# Design review: a minibinder against a UpxY family antiterminator

The target, a UpxY family transcription antiterminator from Bacteroidales: MISYTNKPIKEEPKWYIFYTCPRAEKVAYKILKDLNYTVFLPIRKTLKIWKNRQRKFIQEPLFPNYIFVNTNTCYLHKITMLPKICYYLSTNGKPSSISEQDIEALKCMVNSQEEITVEINPQIGEKVVIIKGDLTGYEGVLVSCKGKQKFGIQLAGTNLIACIDVTASIINIVKE

The starting design, a helical minibinder of 64 residues: MTEEEFREKLKELIEEAIGVDWDEFEELKAKMYELREEFGEEDYDEFAELMNEKFKKIFEKMNQ

Predicted starting complex, target first:
């Protein structure tokens, strides 16, 4: 029953990842917000050129079918019961989560002037930190694509990495 | 109902959910949770993990 929602507050909330019905990400966002969940749906502006060569900016989910919710594990099944939510991502039976720092980096990336792309299963290089510009201080991974260096934030539990172009002058390698 | 009856009915609903459209999936999902309420199981974590893994498999197959 819903009484489980009153469990003691000793668990720190984390950003969990939910798979939504196709093209229902914005509807899922509104449903979750109306229920007072802390929700993040990254939206990017994309310039599209239609068949008649018109140029228009569209706003589309950065990660189609995915939405982020900051909550405790006791709410995961309640969220999957909601319309337009299918399941939460998991690895070896444990819910997949993304760090607060990575969420903030994604927020900055979608609001930046840099073109953001999503790479599927790219070759991941070294761990880096950005030392100049709007994203200074955020850590991520280097991704090399067609001779260009990209800074990437990996979506945990997937092979997807959100990327922006970078040059060597704005990053440092993070030594472990 | 018995645990065996619950599991058999749940398995039928999960199999019915394979390959259906999204509106039909939402209806079947609601029936699965209604079936759980009828059975009276109170451990949401165990049920949620089972359902999450089954839904994951369904949608992974649909995305292939």
């Amino acid at each position: 029953m819903i009484s489980y929602t009153n469990k003691p507050i000793k668990e720190e909330p984390k950003w969990y990842i939910f798979y939504t019905c196709p093209r229902a990400e914005k509807v899922a966002y509104k449903i979750l917000k109306d229920l007072n969940y802390t929700v993040f749906l990254p939206i990017r502006k994309t310039l599209k050129i239609w068949k008649n060569r018109q140029r228009k900016f569209i706003q589309e989910p950065l990660f189609p079918n995915y939405i982020f919710v900051n909550t405790n594990t006791c709410y995961l099944h309640k969220i999957t019961m909601l319309p337009k939510i299918c399941y939460y991502l998991s690895t070896n039976g444990k819910p997949s989560s993304i760090s607060e720092q990575d969420i903030e980096a994604l927020k900055c990336m979608v609001n930046s002037q840099e073109e953001i792309t999503v790479e599927i299963n790219p070759q991941i290089g070294e761990k880096v930190v950005i030392i100049k510009g709007d994203l200074t201080g955020y850590e991520g991974v280097l991704v090399s694509c067609k001779g260009k260096q990209k800074f990437g934030i990996q979506l945990a539990g997937t092979n997807l990495i959100a990327c922006i172009d970078v040059t060597a002058s704005i990053i440092n390698i993070v030594k472990e | 109902m018995t645990e065996e009856e619950f599991r058999e009915k749940l398995k039928e609903l999960i199999e019915e959910a394979i390959g259906v459209d999204w509106d039909e999936f939402e209806e079947l999902k609601a029936k699965m949770y209604e079936l759980r309420e009828e059975f009276g199981e109170e451990d949401y974590d165990e049920f949620a993990e089972l359902m999450n893994e089954k839904f994951k498999k369904i949608f992974e197959k649909m995305n292939q």

The modelled site on the target included helix residues H77, T80 and M81, a loop from L82 to I85, and strand residues C86, Y87 and Y88. Loop residues S90, G93, K94 and P95 extended it, as did Y19 on another strand and C21 and P22 in the loop after it. Every structure and binding outcome described here was computed, and none was measured.

## 1. F59H

Judged against the starting design, the F59H variant's predicted hold on the target was firmer. The starting design had no reliable placement on the target, so the contacts of its F59, on helix 3, were unknown. The new H59 lay against target Y19 and Y87 and formed hydrogen bonds with both.

Histidine keeps a flat ring but adds nitrogens that can pair with tyrosine hydroxyls, which probably helped to fix the binder in place. The edit was carried forward.

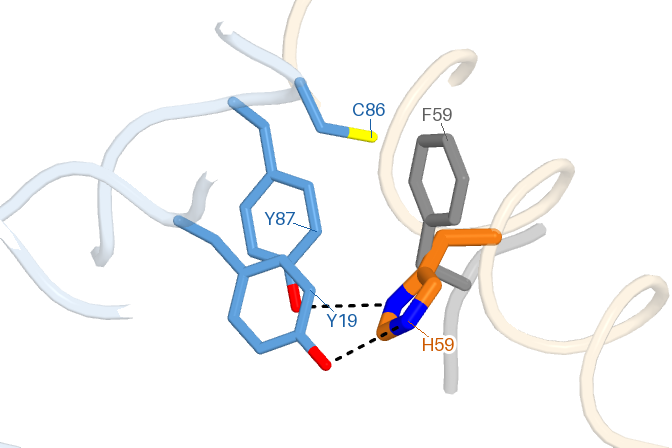
F59H beside target Y19, C86 and Y87, with the old side chain in gray, the new one in orange and the target's residues in blue. Here and below, any dashes link polar atoms that lie close in one sampled model; the text follows the consensus of the predictions, so the two can differ.

## 2. K29V

Relative to the best design so far, K29V made the predicted interaction far weaker. On binder helix 2, K29 had donated hydrogen bonds to the backbone of target T80, L82 and I85 while resting against M81. With valine, the binder no longer had a dependable pose.

Backbone carbonyls where a helix gives way to a loop are good partners for a positive amine. Valine has neither the reach nor the donor group, which likely explained the loss. K29 stayed.

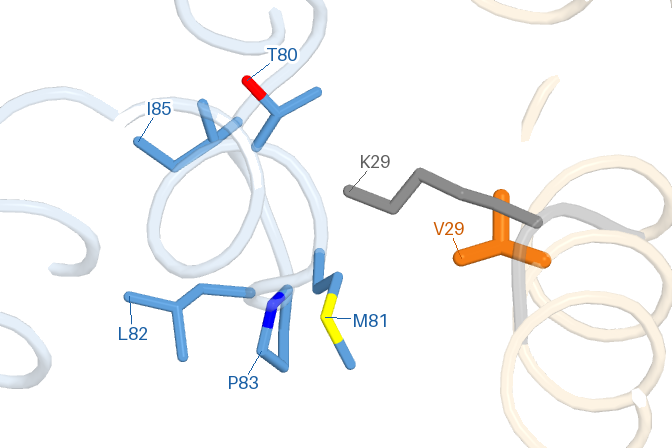
K29V laid onto the earlier design's pose, with target T80, M81, L82, P83 and I85.

## 3. Y33R

Once Y33R was introduced, the modelled interaction persisted at about the same strength. Y33, on binder helix 2, had packed against target M81, whereas arginine formed a hydrogen bond to that residue's backbone. Binder R36 also gained a hydrogen bond to target H77, and binder F55 shifted its packing from target C86 to M81.

The new contacts apparently made up for the lost ones without adding a net benefit. The edit was not adopted.

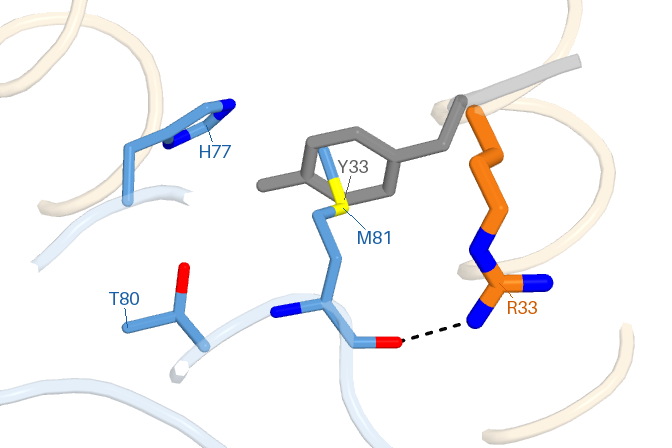
Y33R with target H77, T80 and M81.

## 4. K56L

K56L, when placed in the best design so far, appeared unfavorable to predicted binding. K56, on binder helix 3, had lain against target Y87, and the leucine variant could not be positioned with confidence.

Lysine can lay its flexible carbon chain along an aromatic ring while leaving its charged tip free for water or polar partners. Leucine is shorter and branched, and its hydrophobicity may have been a poor substitute for that shape. Lysine was retained.

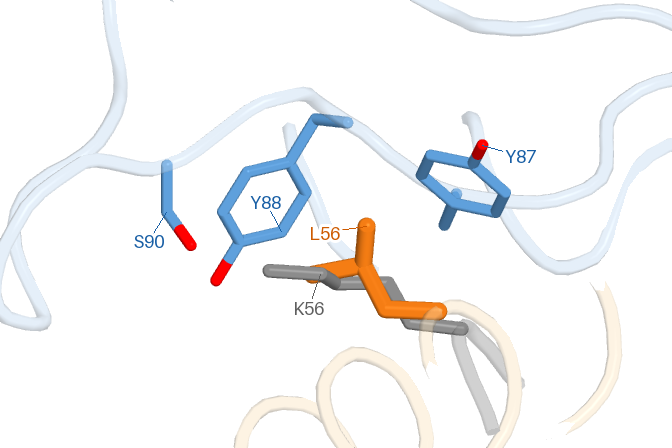
K56L with target Y87, Y88 and S90.

## 5. K29R

For K29R, the computed verdict was roughly neutral for binding. Arginine reproduced the lysine's hydrogen bonds to the backbone of target T80, L82 and I85, along with its packing on M81. Elsewhere, binder W22 picked up target T20, and binder F55 lost contact with target C86.

Set beside the valine result, this suggested that the position needed a long, positively charged donor and that either basic residue could serve. The design kept K29.

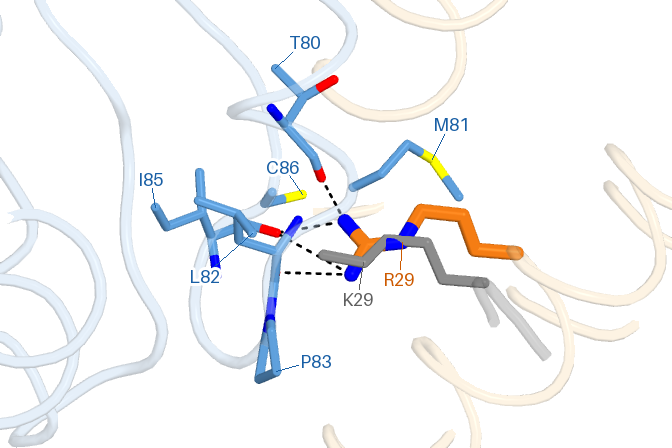
K29R with target T80, M81, L82, P83, I85 and C86.

## 6. N52H

Compared with the best design so far, the N52H variant's predicted grip on the target was much looser. N52, on binder helix 3, had nestled against target Y87 and Y88 and formed a hydrogen bond to the Y88 backbone. No trustworthy pose emerged with histidine.

A small amide is well suited to pairing with exposed strand backbone. Histidine can also form hydrogen bonds, but its larger ring probably could not adopt the same geometry. The edit was dropped.

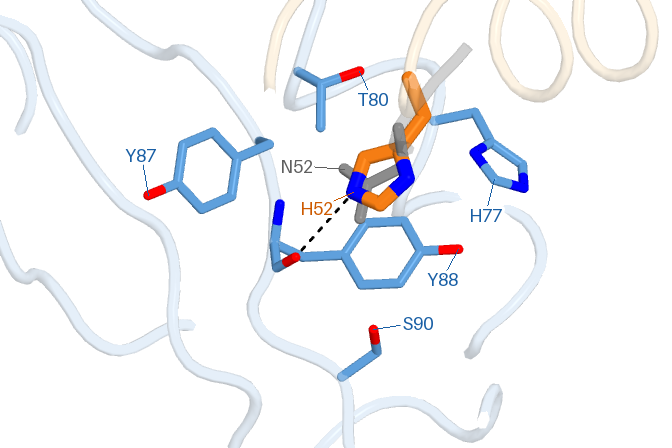
N52H with target H77, T80, Y87, Y88 and S90.

## 7. R36L

Relative to the best design so far, R36L made the modelled interaction far stronger. R36, on binder helix 2, had only grazed target H77, and leucine made no lasting contact with the target. Binder F55 moved its packing from target C86 to Y87.

These contacts did not readily explain so large a gain. Leucine may have improved the packing of the binder's own helices, or removed an unhelpful charge near the interface. R36L was carried forward alongside F59H.

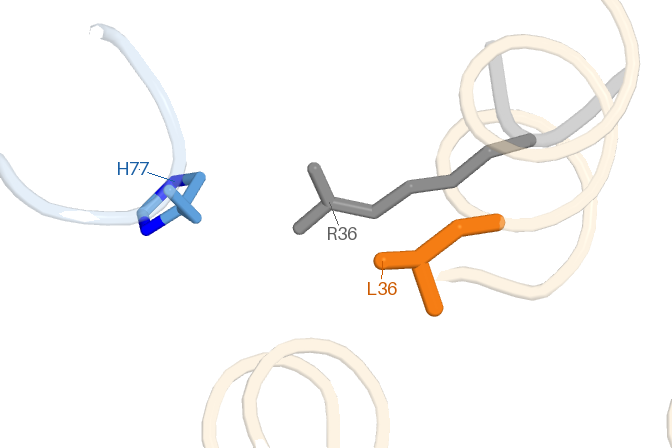
R36L with target H77.

## 8. Y33E

Once Y33E was introduced, the predicted interaction weakened sharply. The binder's tyrosine had rested on target M81, and the glutamate variant had no well-defined binding pose.

Because arginine had been tolerated here, an aromatic ring did not seem essential. Tyrosine and arginine can each engage the methionine, through its side chain or its backbone. Glutamate offers less packing surface and no donor, and its negative charge may suit the carbonyl-rich end of the target helix poorly. Y33 remained.

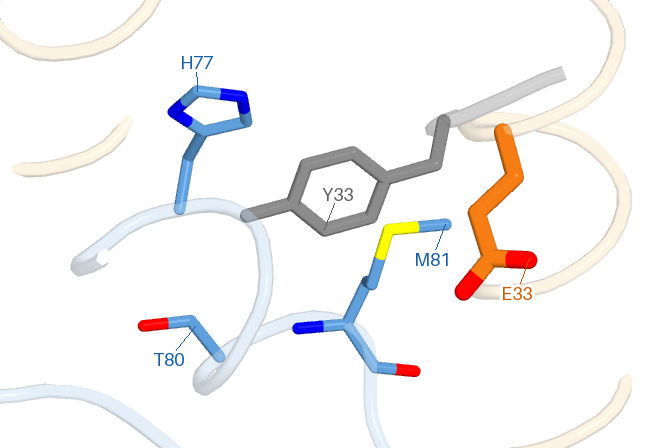
Y33E superimposed on the earlier design's pose, with target H77, T80 and M81.

## 9. W22V

In the best design so far, W22V seemed to work against predicted binding. W22, on binder helix 2, had covered target C21, P22 and C86, but valine reached only C21. Binder H59 lost its hydrogen bond and packing with target Y19, and binder F55 came away from target Y87.

H59 gained packing on target C86, and binder N63 formed a hydrogen bond to target Y19, but these evidently did not compensate. The broad indole probably both covered a nonpolar patch and steadied the neighboring contacts. Tryptophan was kept.

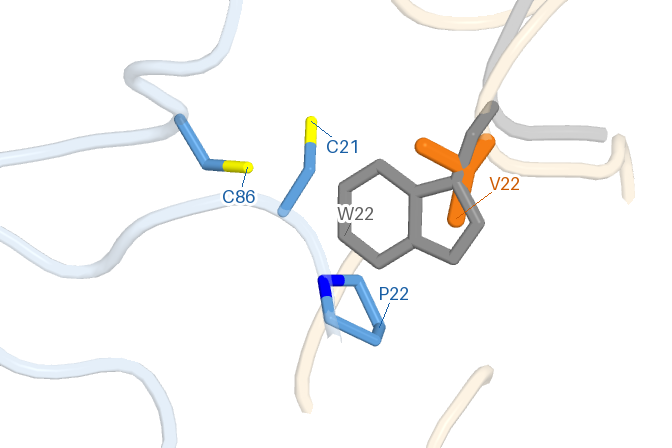
W22V with target C21, P22 and C86.

## 10. N52D

The computed verdict on N52D was strongly destabilizing for binding. Where binder N52 had packed on target Y87 and Y88 and bonded to the Y88 backbone, aspartate left the complex without a reliable arrangement.

Aspartate is nearly the same size as asparagine, so bulk was an unlikely cause. It replaces the amide's donor group with a charged oxygen that is costly to bury. Together with N52H, this pointed to a need for a compact, neutral donor. The edit was discarded.

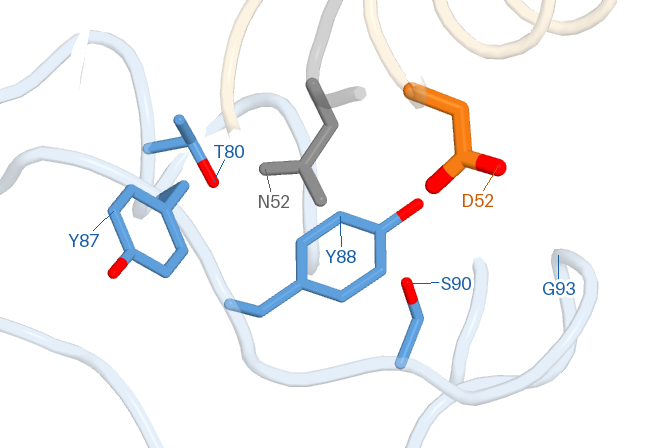
N52D laid onto the earlier design's pose, with target T80, Y87, Y88, S90 and G93.

## 11. E53L

Judged against the best design so far, the E53L variant's modelled hold was looser. E53, on binder helix 3, had formed a hydrogen bond with target S90, which leucine merely brushed. Binder F55 also lost its packing on target Y87.

A serine in a loop offers a polar partner but little surface for leucine to bury, so the edit probably gave up a hydrogen bond for little in return. E53 stayed.

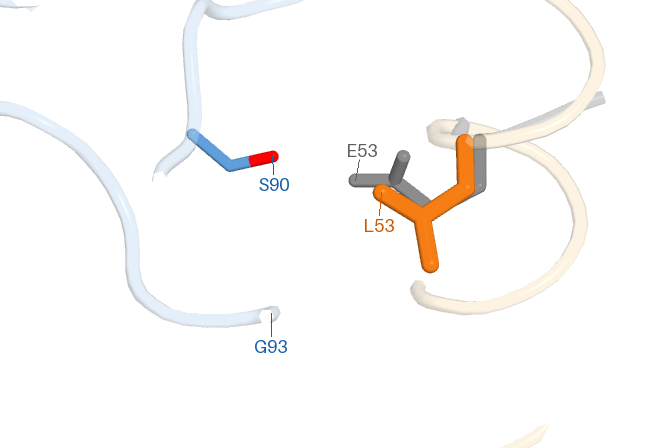
E53L with target S90 and G93.

## 12. D45G

D45G made the predicted interaction weaker than that of the best design so far. D45, on binder helix 3, had made only glancing contact with target H77, and glycine made none that persisted. The contact between binder F55 and target Y87 was again lost.

So light a touch on the target seemed too little to explain the result. Glycine favors helices poorly and may have loosened the one carrying binder N52, K56 and H59. The edit was not kept.

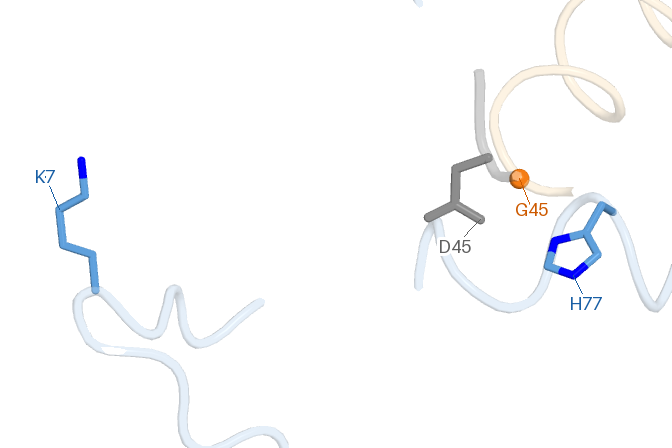
D45G with target K7 and H77.

## 13. A48V

With A48V in place, the computed interaction weakened greatly. Both alanine and valine, on binder helix 3, packed against target H77, but in the variant binder H59 lost its hydrogen bond to target Y87.

The local contact gave no direct explanation. One possibility was that the branched valine needed more room than this close approach allowed, shifting the helix enough to disturb a bond three turns away. Alanine was retained.

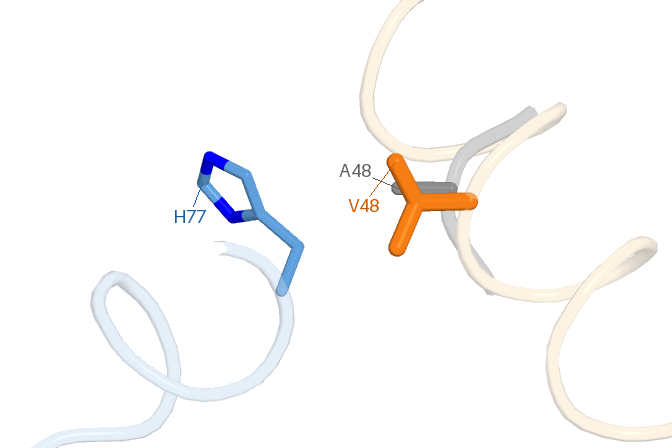
A48V with target H77.

## 14. F55L

F55L, when placed in the best design so far, appeared favorable to predicted binding. F55, on binder helix 3, had packed against target T80 and Y87, while leucine only skimmed T80, C86 and Y87.

Lighter contact did not by itself account for an improvement. The phenylalanine had changed partners in several earlier variants, so it may have fitted awkwardly, and a smaller hydrophobic residue may have let its neighbors settle. The edit joined F59H and R36L.

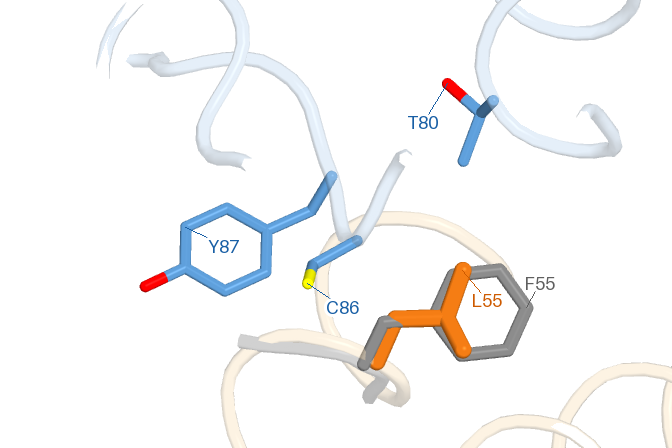
F55L with target T80, C86 and Y87.

## 15. W22E

For W22E, the predicted verdict was destabilizing for binding. Like valine before it, glutamate kept the contact with target C21 and gave up P22 and C86. Binder H59 gained packing on target C86 but lost its hydrogen bond to target Y87.

A nonpolar and a charged replacement had now both uncovered the same patch and disturbed binder H59. This suggested that the tryptophan's breadth mattered, beyond hydrophobicity alone. W22 remained.

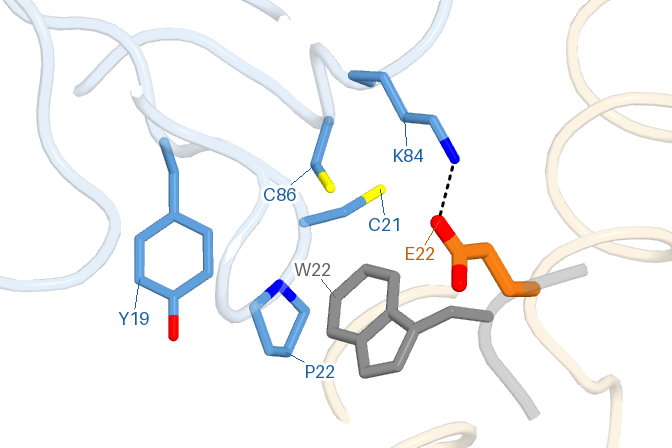
W22E with target Y19, C21, P22, K84 and C86.

## 16. Y33E

Against the best design so far, which now included F55L, the Y33E variant's predicted hold was far looser. Binder Y33 had still been lying on target M81, and glutamate again left the binder's placement uncertain.

The repeat supported the inference that a short acidic side chain was a poor match for this end of the target helix, whichever of the two residues occupied binder position 55. The edit was again rejected.

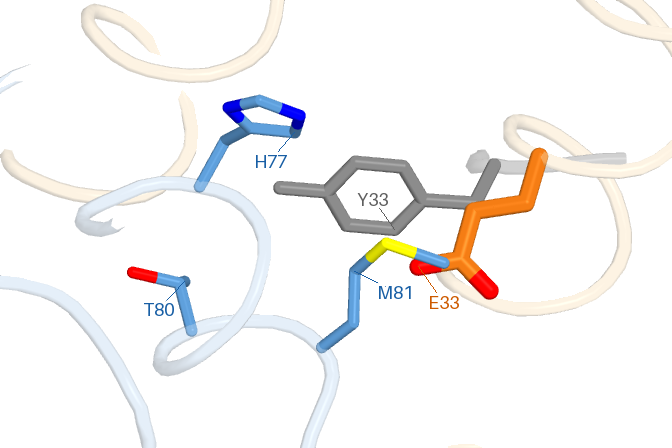
Y33E overlaid on the earlier design's pose, beside target H77, T80 and M81.

## 17. I58A

Relative to the best design so far, I58A made the modelled interaction much weaker. Neither isoleucine nor alanine at this position on binder helix 3 touched the target consistently. The only contact change was new packing of binder E26 on target K84.

The interface contacts did not explain the drop. Isoleucine may have supported the binder's hydrophobic core, where alanine would leave a cavity and let the helices shift. I58 was kept.

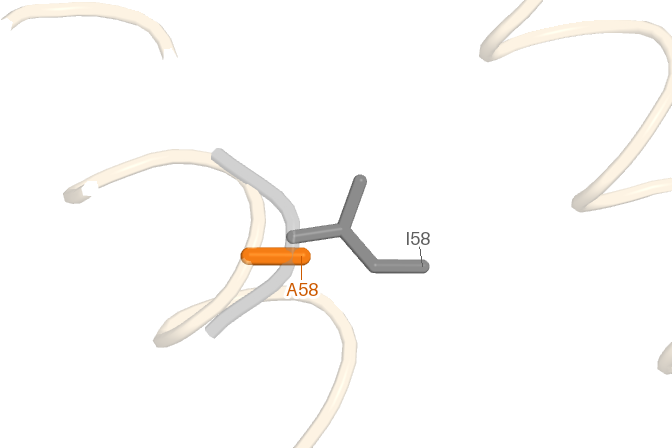
I58A on the binder, with no target residue close enough to be drawn.

## The resulting design and what the target favors

The best design overall carried F59H, R36L and F55L. It was predicted to bind far better than the starting design, and its interface was modelled with confidence.

Its sequence: MTEEEFREKLKELIEEAIGVDWDEFEELKAKMYELLEEFGEEDYDEFAELMNEKLKKIHEKMNQ

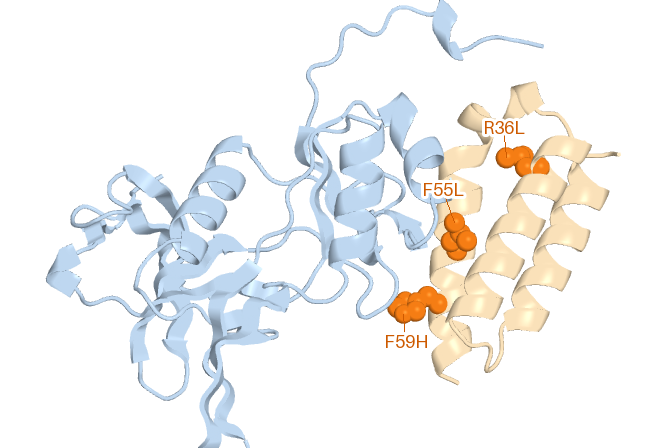
The whole final complex, with the target in pale blue, the binder in pale orange and the side chains changed by F59H, R36L and F55L as orange spheres.

On binder helix 2, the predictions favored a long, positive donor at position 29, lysine or arginine, to meet the backbone of target T80, L82 and I85. They favored tryptophan's broad ring at 22, over target C21, P22 and C86, and tyrosine or arginine at 33, beside target M81. Binder F25 packed on target C86 and binder E26 bonded to the target K84 backbone, though neither was varied.

On helix 3, the predictions favored a compact, neutral amide at 52 for the target Y88 backbone and a hydrogen-bonding ring at 59 for target Y19 and Y87. Lysine suited position 56, where it lay on target Y87 and, in the final model, bonded to S90. Alanine was preferred to valine at 48, and glutamate to leucine at 53. Binder Y44 and E49, also unvaried, rested on target H77 and G93 respectively.

Positions with little direct contact mattered too: the models favored leucine at 36 and 55 and isoleucine at 58. They argued against acidic residues at 33 and 52, a ring at 52, smaller side chains at 22 and 58, glycine at 45, and aliphatic replacements for the charged residues at 29, 53 and 56.